The target is a phospholipase from Cytophagales.

Target sequence: MQTHYLSVQKTARFATLHELTDQTRHIWFVCHGYGQLAPYFIQKFAVLPPESHFVVAPEALSRFYMDGFSGKVGATWMTREDRELEIKDYLAYLNQVYKQVISSPKANQKNLQITFWAFRKERLRCRVGPLMGRCILTS

Starting binder sequence: DDDDDEYDEEIEIETEIDDGYRTFTMDLYMSEDDDDDDDKGDILYVNMREDDSDDSIYSYEINLSDYDNEEDAYDAAFQQGILFFLLLLQ

All the structures and effects we discuss are computed predictions, and none has been confirmed by experiment.

We begin with I11L+D75N, using the starting design as the reference. The binder's strand residue I11 rests against target W117 and F119, and its helix residue D75 forms a salt bridge with target K44. Predicted binding comes out about equivalent. L11 keeps both aromatic partners and adds A118, while N75 hydrogen-bonds to K44, so a neutral polar group may be enough there.

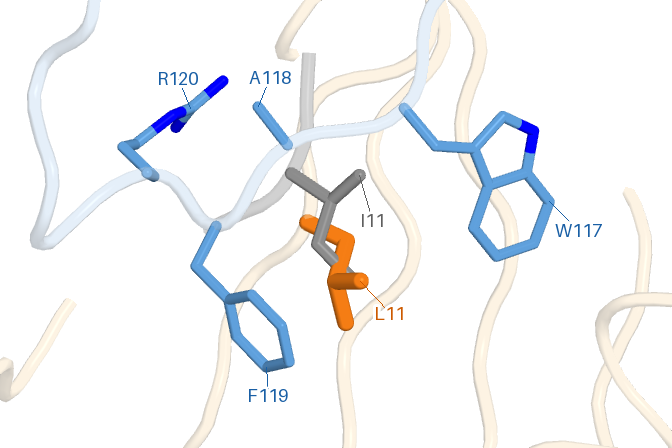
I11L beside target W117, A118, F119 and R120, with the old side chain gray, the new one orange and target residues blue. These views use one predicted model apiece and draw its polar contacts as dashes; a bond that most other predictions lack is treated as absent in the text.

Now take E6W+E12I. Binder E6 lies in a loop with no lasting target contact, while the backbone of strand residue E12 hydrogen-bonds to target A118. In silico, the pair should leave affinity about the same. Yet the binder docks differently, and neither new residue holds onto the target. A similar result can conceal a different interface.

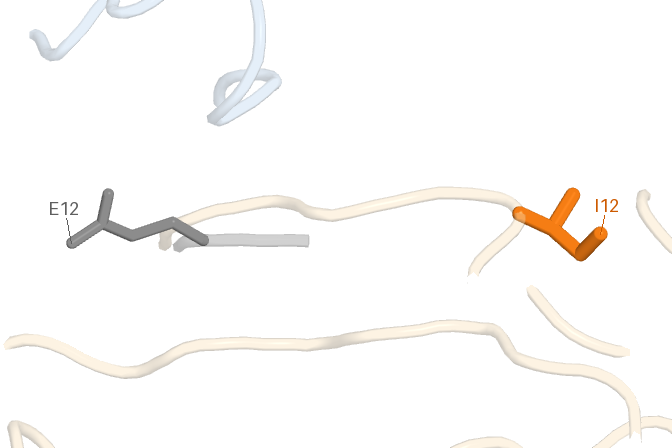
E12I, with the old binder laid onto the new pose and no target residue near enough to draw.

In I13L+L89H, the binder's strand residue I13 leans on target W117, and helix residue L89 grazes target Q113 and T115. Carrying these substitutions, the binder is predicted to be weaker. L13 still meets W117, but binder M26 and I82 lose it, and binder L86 leaves target P49. Either substitution might unsettle the surrounding hydrophobic packing.

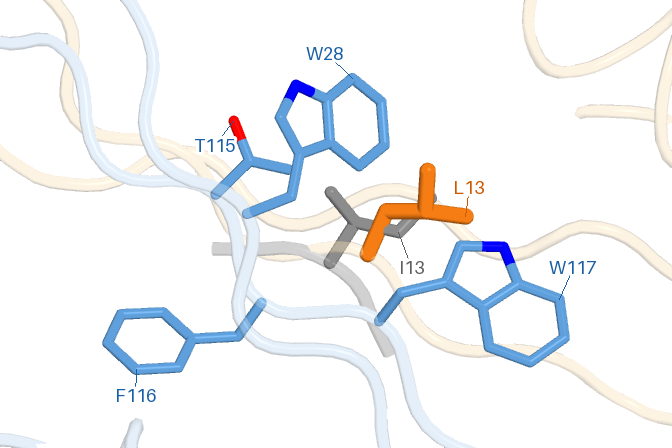
I13L among target W28, T115, F116 and W117.

I11L+E16Q revisits the binder's contact with target W117 and F119 and alters strand residue E16, whose backbone pairs with target I114. In the prediction, the change seems to do little. L11 again adds A118, and Q16 keeps the pairing while gaining a backbone hydrogen bond to target Q113. Extra contacts need not improve a design.

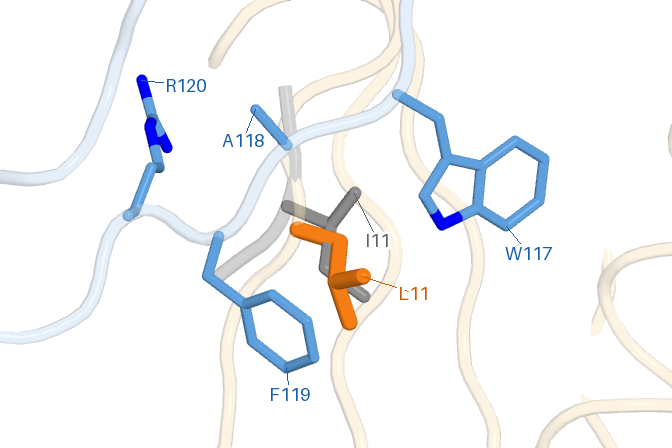
I11L next to target W117, A118, F119 and R120.

D3S+L89A combines binder D3, a loop residue without a stable partner, with L89, lightly touching target Q113 and T115. The expected effect on affinity is detrimental. S3 finds no partner, A89 only brushes Q113, and binder L86 again loses target P49. That loss accompanies both replacements of L89, so this leucine may support the helix end, although D3S could also contribute.

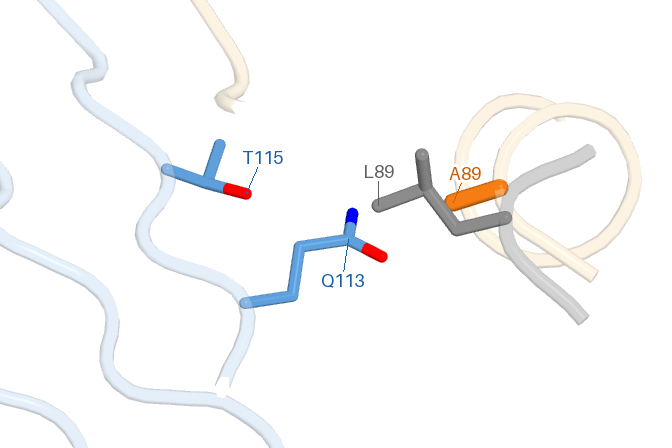
L89A near target Q113 and T115.

D2I+D3S replaces two aspartates in the binder's opening loop, neither in regular contact with the target. This makes for a much worse binder in the prediction. The pose changes, with I2 just reaching target L137. The contacts of these residues do not explain so large a loss.

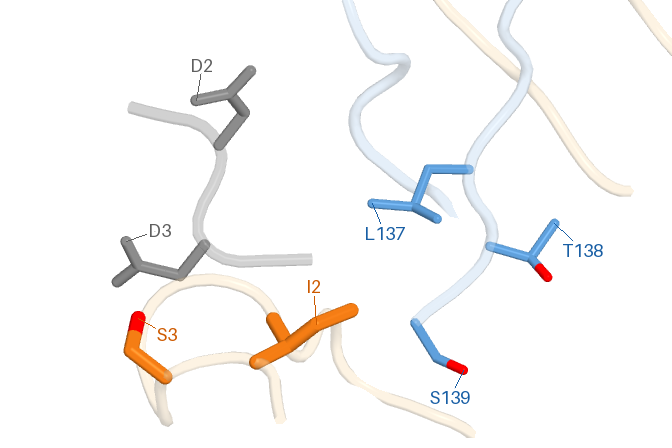
D2I+D3S near target L137, T138 and S139, with the old binder laid onto the new pose.

Consider E10M+D75Y. On the binder's strand, E10 meets target R120 through backbone pairing, packing and a salt bridge, and on the helix, D75 bridges to target K44. Against the reference, predicted binding is worse. M10 keeps the pairing and packing, and Y75 lies against K44, but both salt bridges are gone. Giving up both charge pairs together may be the cost.

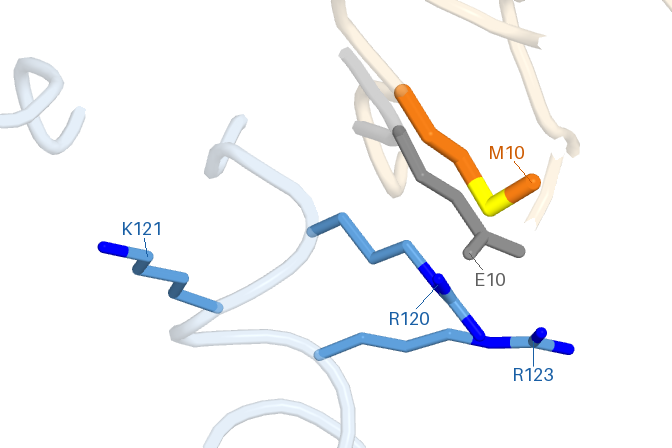
E10M beside target R120, K121 and R123.

In D52E+I82V, binder loop residue D52 skims target R120, while helix residue I82 nestles among target F45, V47, L48 and W117. In silico, affinity should fall sharply. The pose shifts and E52 loses touch with the target, although V82 keeps the same neighbors. Valine is one carbon smaller and may fill this hydrophobic patch less well, but the loop substitution could share the blame.

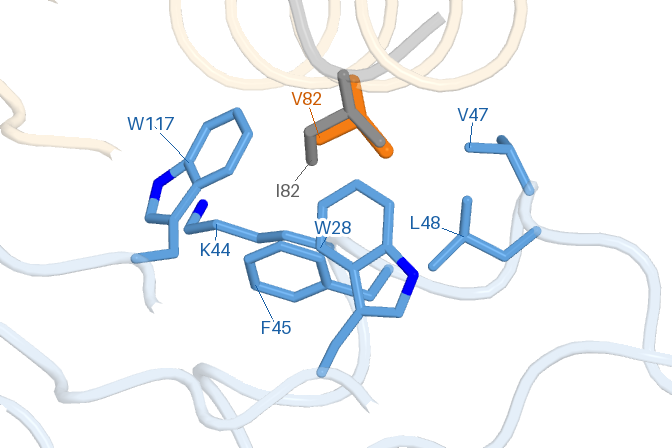
I82V among target W28, K44, F45, V47, L48 and W117.

E12V+M26Q alters binder E12, backbone-paired with target A118, and M26, which reaches target W117 from the binder's second strand. With these substitutions, the binder is predicted to be far weaker. It docks differently, V12 loses the pairing, and Q26 scarcely reaches W117. A polar amide may suit that aromatic surface poorly, though we cannot separate the two substitutions.

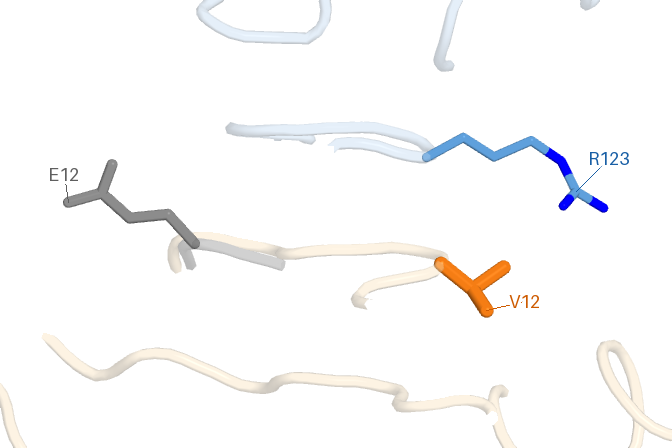
E12V near target R123, with the old binder laid onto the new pose.

E6S+E12G returns to the binder's unengaged loop residue E6 and to E12, opposite target A118. The change seems to do nothing to predicted binding. G12 keeps the backbone bond, so the pairing apparently needs no side chain here. Binder E10 loses its salt bridge to target R120, and E16 trades target I114 for Q113, while binder Y21 and F24 pick up contacts that may compensate.

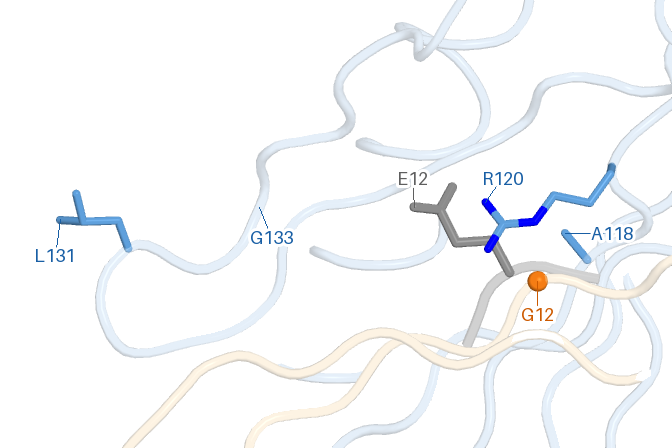
E12G with target A118, R120, L131 and G133.

E12L+F85Y alters the binder's A118-paired position along with helix residue F85, which lies against target W28 and T115. The expected effect on affinity is unfavorable. Y85 keeps both partners, but L12 has no firm contact and the pose is different. Isoleucine, valine and leucine at position 12 all accompany a new pose, suggesting that branched hydrophobic side chains disturb this arrangement, though predicted binding does not always suffer.

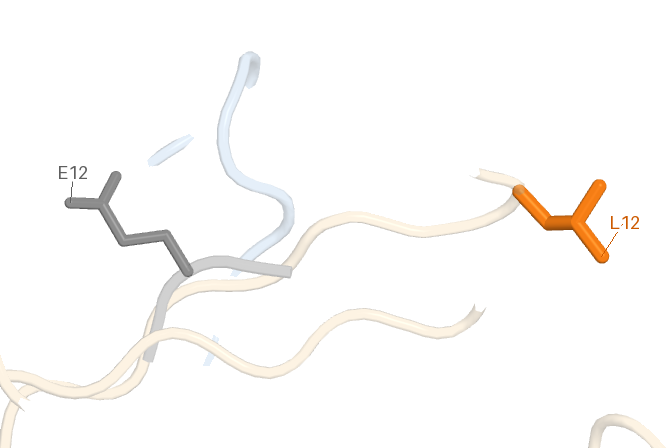
E12L, with the old binder laid onto the new pose and no target residue within drawing range.

In E6Y+F85L, binder E6 again starts without a partner, and F85 starts against target W28 and T115. The pair makes for a better binder in the prediction and becomes the reference. Y6 stays unengaged, and L85 keeps only W28. Elsewhere, binder F78 gains target W117, and binder I17 and L89 engage target Q113. The smaller leucine may let the helix settle more closely, although its effect is not isolated from E6Y.

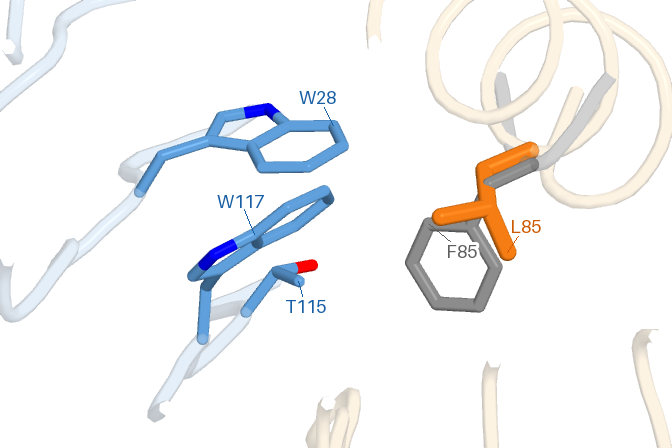
F85L beside target W28, T115 and W117.

On that background comes I11W+E16I. Binder I11 touches target W117 and F119, while E16 pairs with target I114 and now rests on F116 and P130. Predicted binding is judged equivalent. W11 additionally reaches target H32, F41 and A118, and I16 keeps the pairing and F116 while swapping P130 for L137. Binder F78 loses F119, so the large ring may redistribute packing more than improve it.

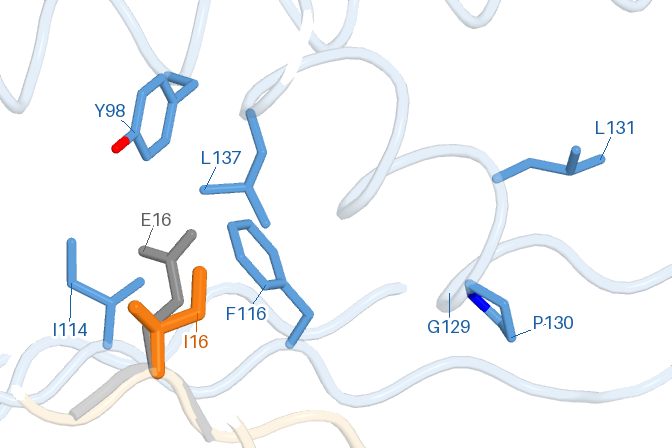
E16I with target Y98, I114, F116, G129, P130, L131 and L137.

E14V+E16I replaces two glutamates on the binder's strand, whose backbones pair with target F116 and I114 respectively. In silico, affinity should hardly change. Both pairings survive, and I16 still lies against F116. Backbone hydrogen bonds do not depend on an acidic side chain, which probably explains the tolerance.

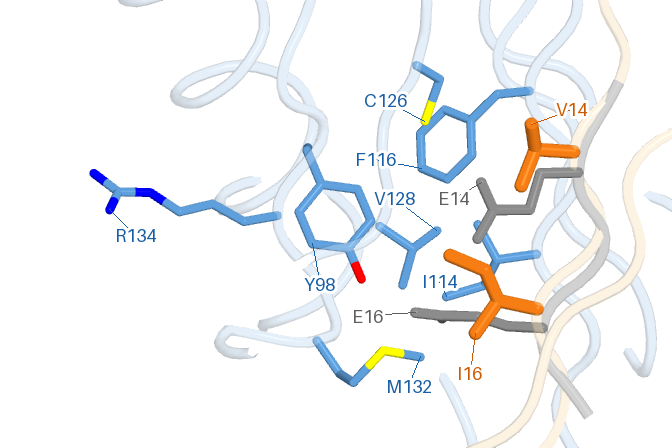
E14V+E16I with target Y98, I114, F116, C126, V128, M132 and R134.

E14I+L86N alters binder E14, paired with target F116, and helix residue L86, which contacts target L48, P49 and H53. Carrying both, the binder is predicted to be stronger, and we adopt it as the reference. I14 keeps the pairing and packs against target R127, while N86 retains L48 and hydrogen-bonds to H53. Binder I82 gains target W28, though I17 and L89 release Q113. Isoleucine may reach farther than valine does, and an amide suits a histidine neighbor, but either substitution could supply the gain.

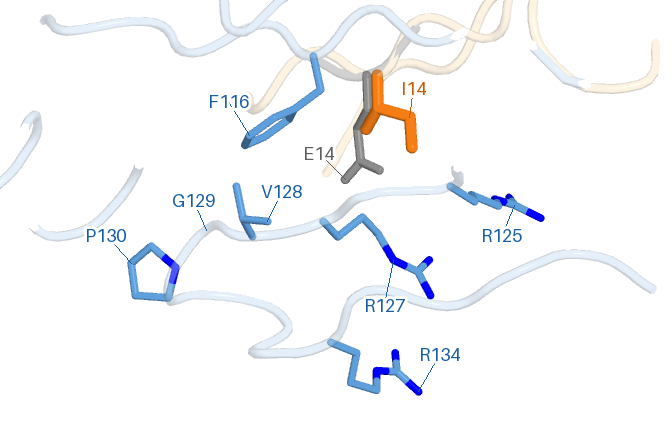
E14I with target F116, R125, R127, V128, G129, P130 and R134.

I13L+I82T changes binder I13, resting on target W117, and I82, now surrounded by target W28, F45, V47, L48 and W117. The change seems to hurt predicted binding. L13 adds W28, but binder L85 loses it, and T82 retains only W28 and L48. A small polar side chain probably fits this greasy patch poorly. Still, both variants containing I13L fare worse, so that substitution may matter too.

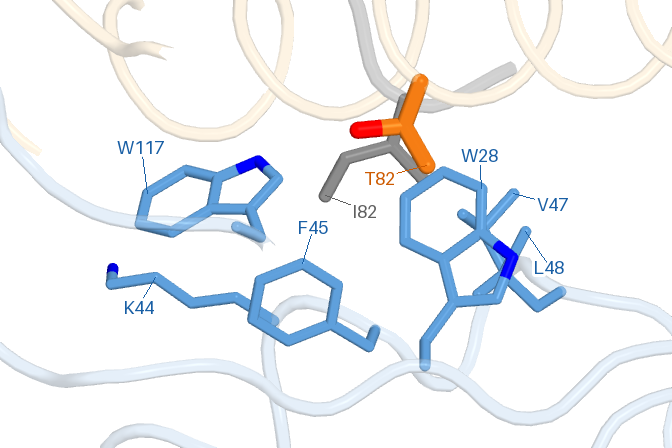
I82T among target W28, K44, F45, V47, L48 and W117.

In D5E+F78M, binder D5 is a loop residue with no lasting contact, and helix residue F78 lies across target K44, W117 and F119. No effect on affinity is expected. E5 remains free and M78 keeps the same partners, suggesting that a flexible hydrophobic chain can stand in for the ring.

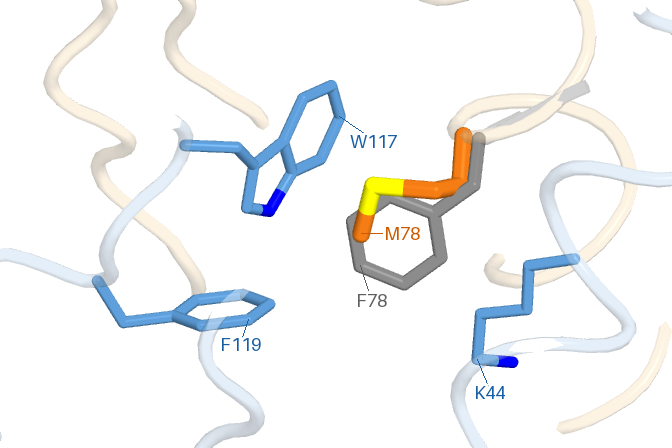
F78M against target K44, W117 and F119.

E16F+F78Y alters binder E16, which pairs with target I114 and packs against it and F116, together with F78 on target K44, W117 and F119. This makes for an essentially unchanged binder in the prediction. F16 keeps the pairing and lies on F116 and P130, while Y78 preserves the old contacts. There appears to be room for a hydroxyl at position 78, but no evident reward.

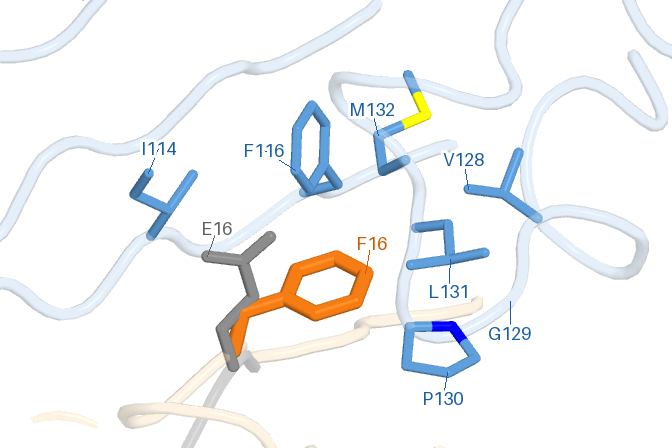
E16F with target I114, F116, V128, G129, P130, L131 and M132.

Y7K+E16S takes binder loop residue Y7, which brushes target K121, and E16, still against target I114 and F116. Compared with the reference, predicted binding is equivalent. K7 has no consistent partner. S16 gives up the packing but keeps the pairing, adding hydrogen bonds to target Q113 and the I114 backbone. The backbone seems to be what matters at position 16.

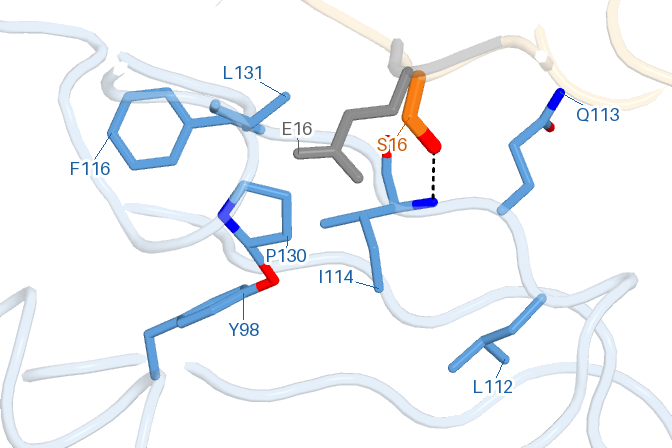
E16S with target Y98, L112, Q113, I114, F116, P130 and L131.

The best design overall carries E6Y+E14I+F85L+L86N. It is predicted to bind better than the starting design, and its interface is modelled with confidence.

Final binder sequence: DDDDDYYDEEIEIITEIDDGYRTFTMDLYMSEDDDDDDDKGDILYVNMREDDSDDSIYSYEINLSDYDNEEDAYDAAFQQGILFLNLLLQ

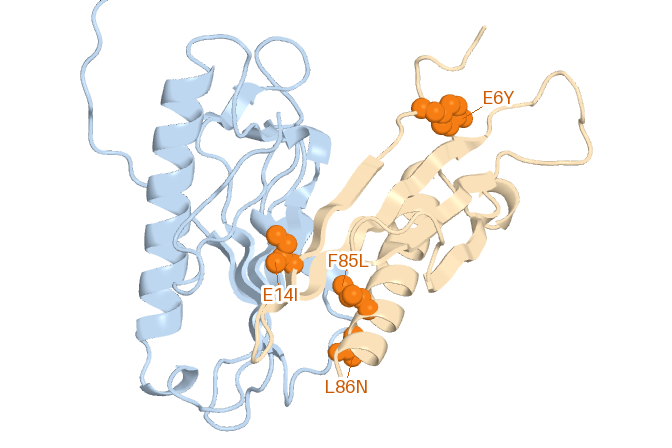
The whole final complex, with the target pale blue, the binder pale orange and side chains that differ from the start as orange spheres.

So what does this target want? The predictions favor a binder strand running along the target's own, with the backbones of binder positions 10, 12, 14 and 16 paired to target R120, A118, F116 and I114. Between them, hydrophobic residues at 11 and 13 cover target W117 and F119. Position 11 accepts leucine or tryptophan, whereas 13 is safest as isoleucine. Isoleucine also suits 14, and 16 tolerates small, polar and bulky side chains alike.

On the binder's helix, the predictions favor isoleucine at 82, amid target W28, F45, V47, L48 and W117, and a sizable, largely hydrophobic side chain at 78. Leucine at 85 against target W28 and asparagine at 86 beside target H53 belong to the best combination, though each arrives with another substitution. Position 75 appears content with an acid or an amide facing target K44.

The predictions argue against a smaller or polar residue at binder position 82, branched hydrophobics at 12 if the pose is to be kept, and removing the acids at 10 and 75 together. They also counsel care with binder M26, L89 and the aspartates at 2 and 3, whose replacements appear only in variants predicted to bind more weakly. Since every variant changes two residues, these preferences remain inferences for experiments to test.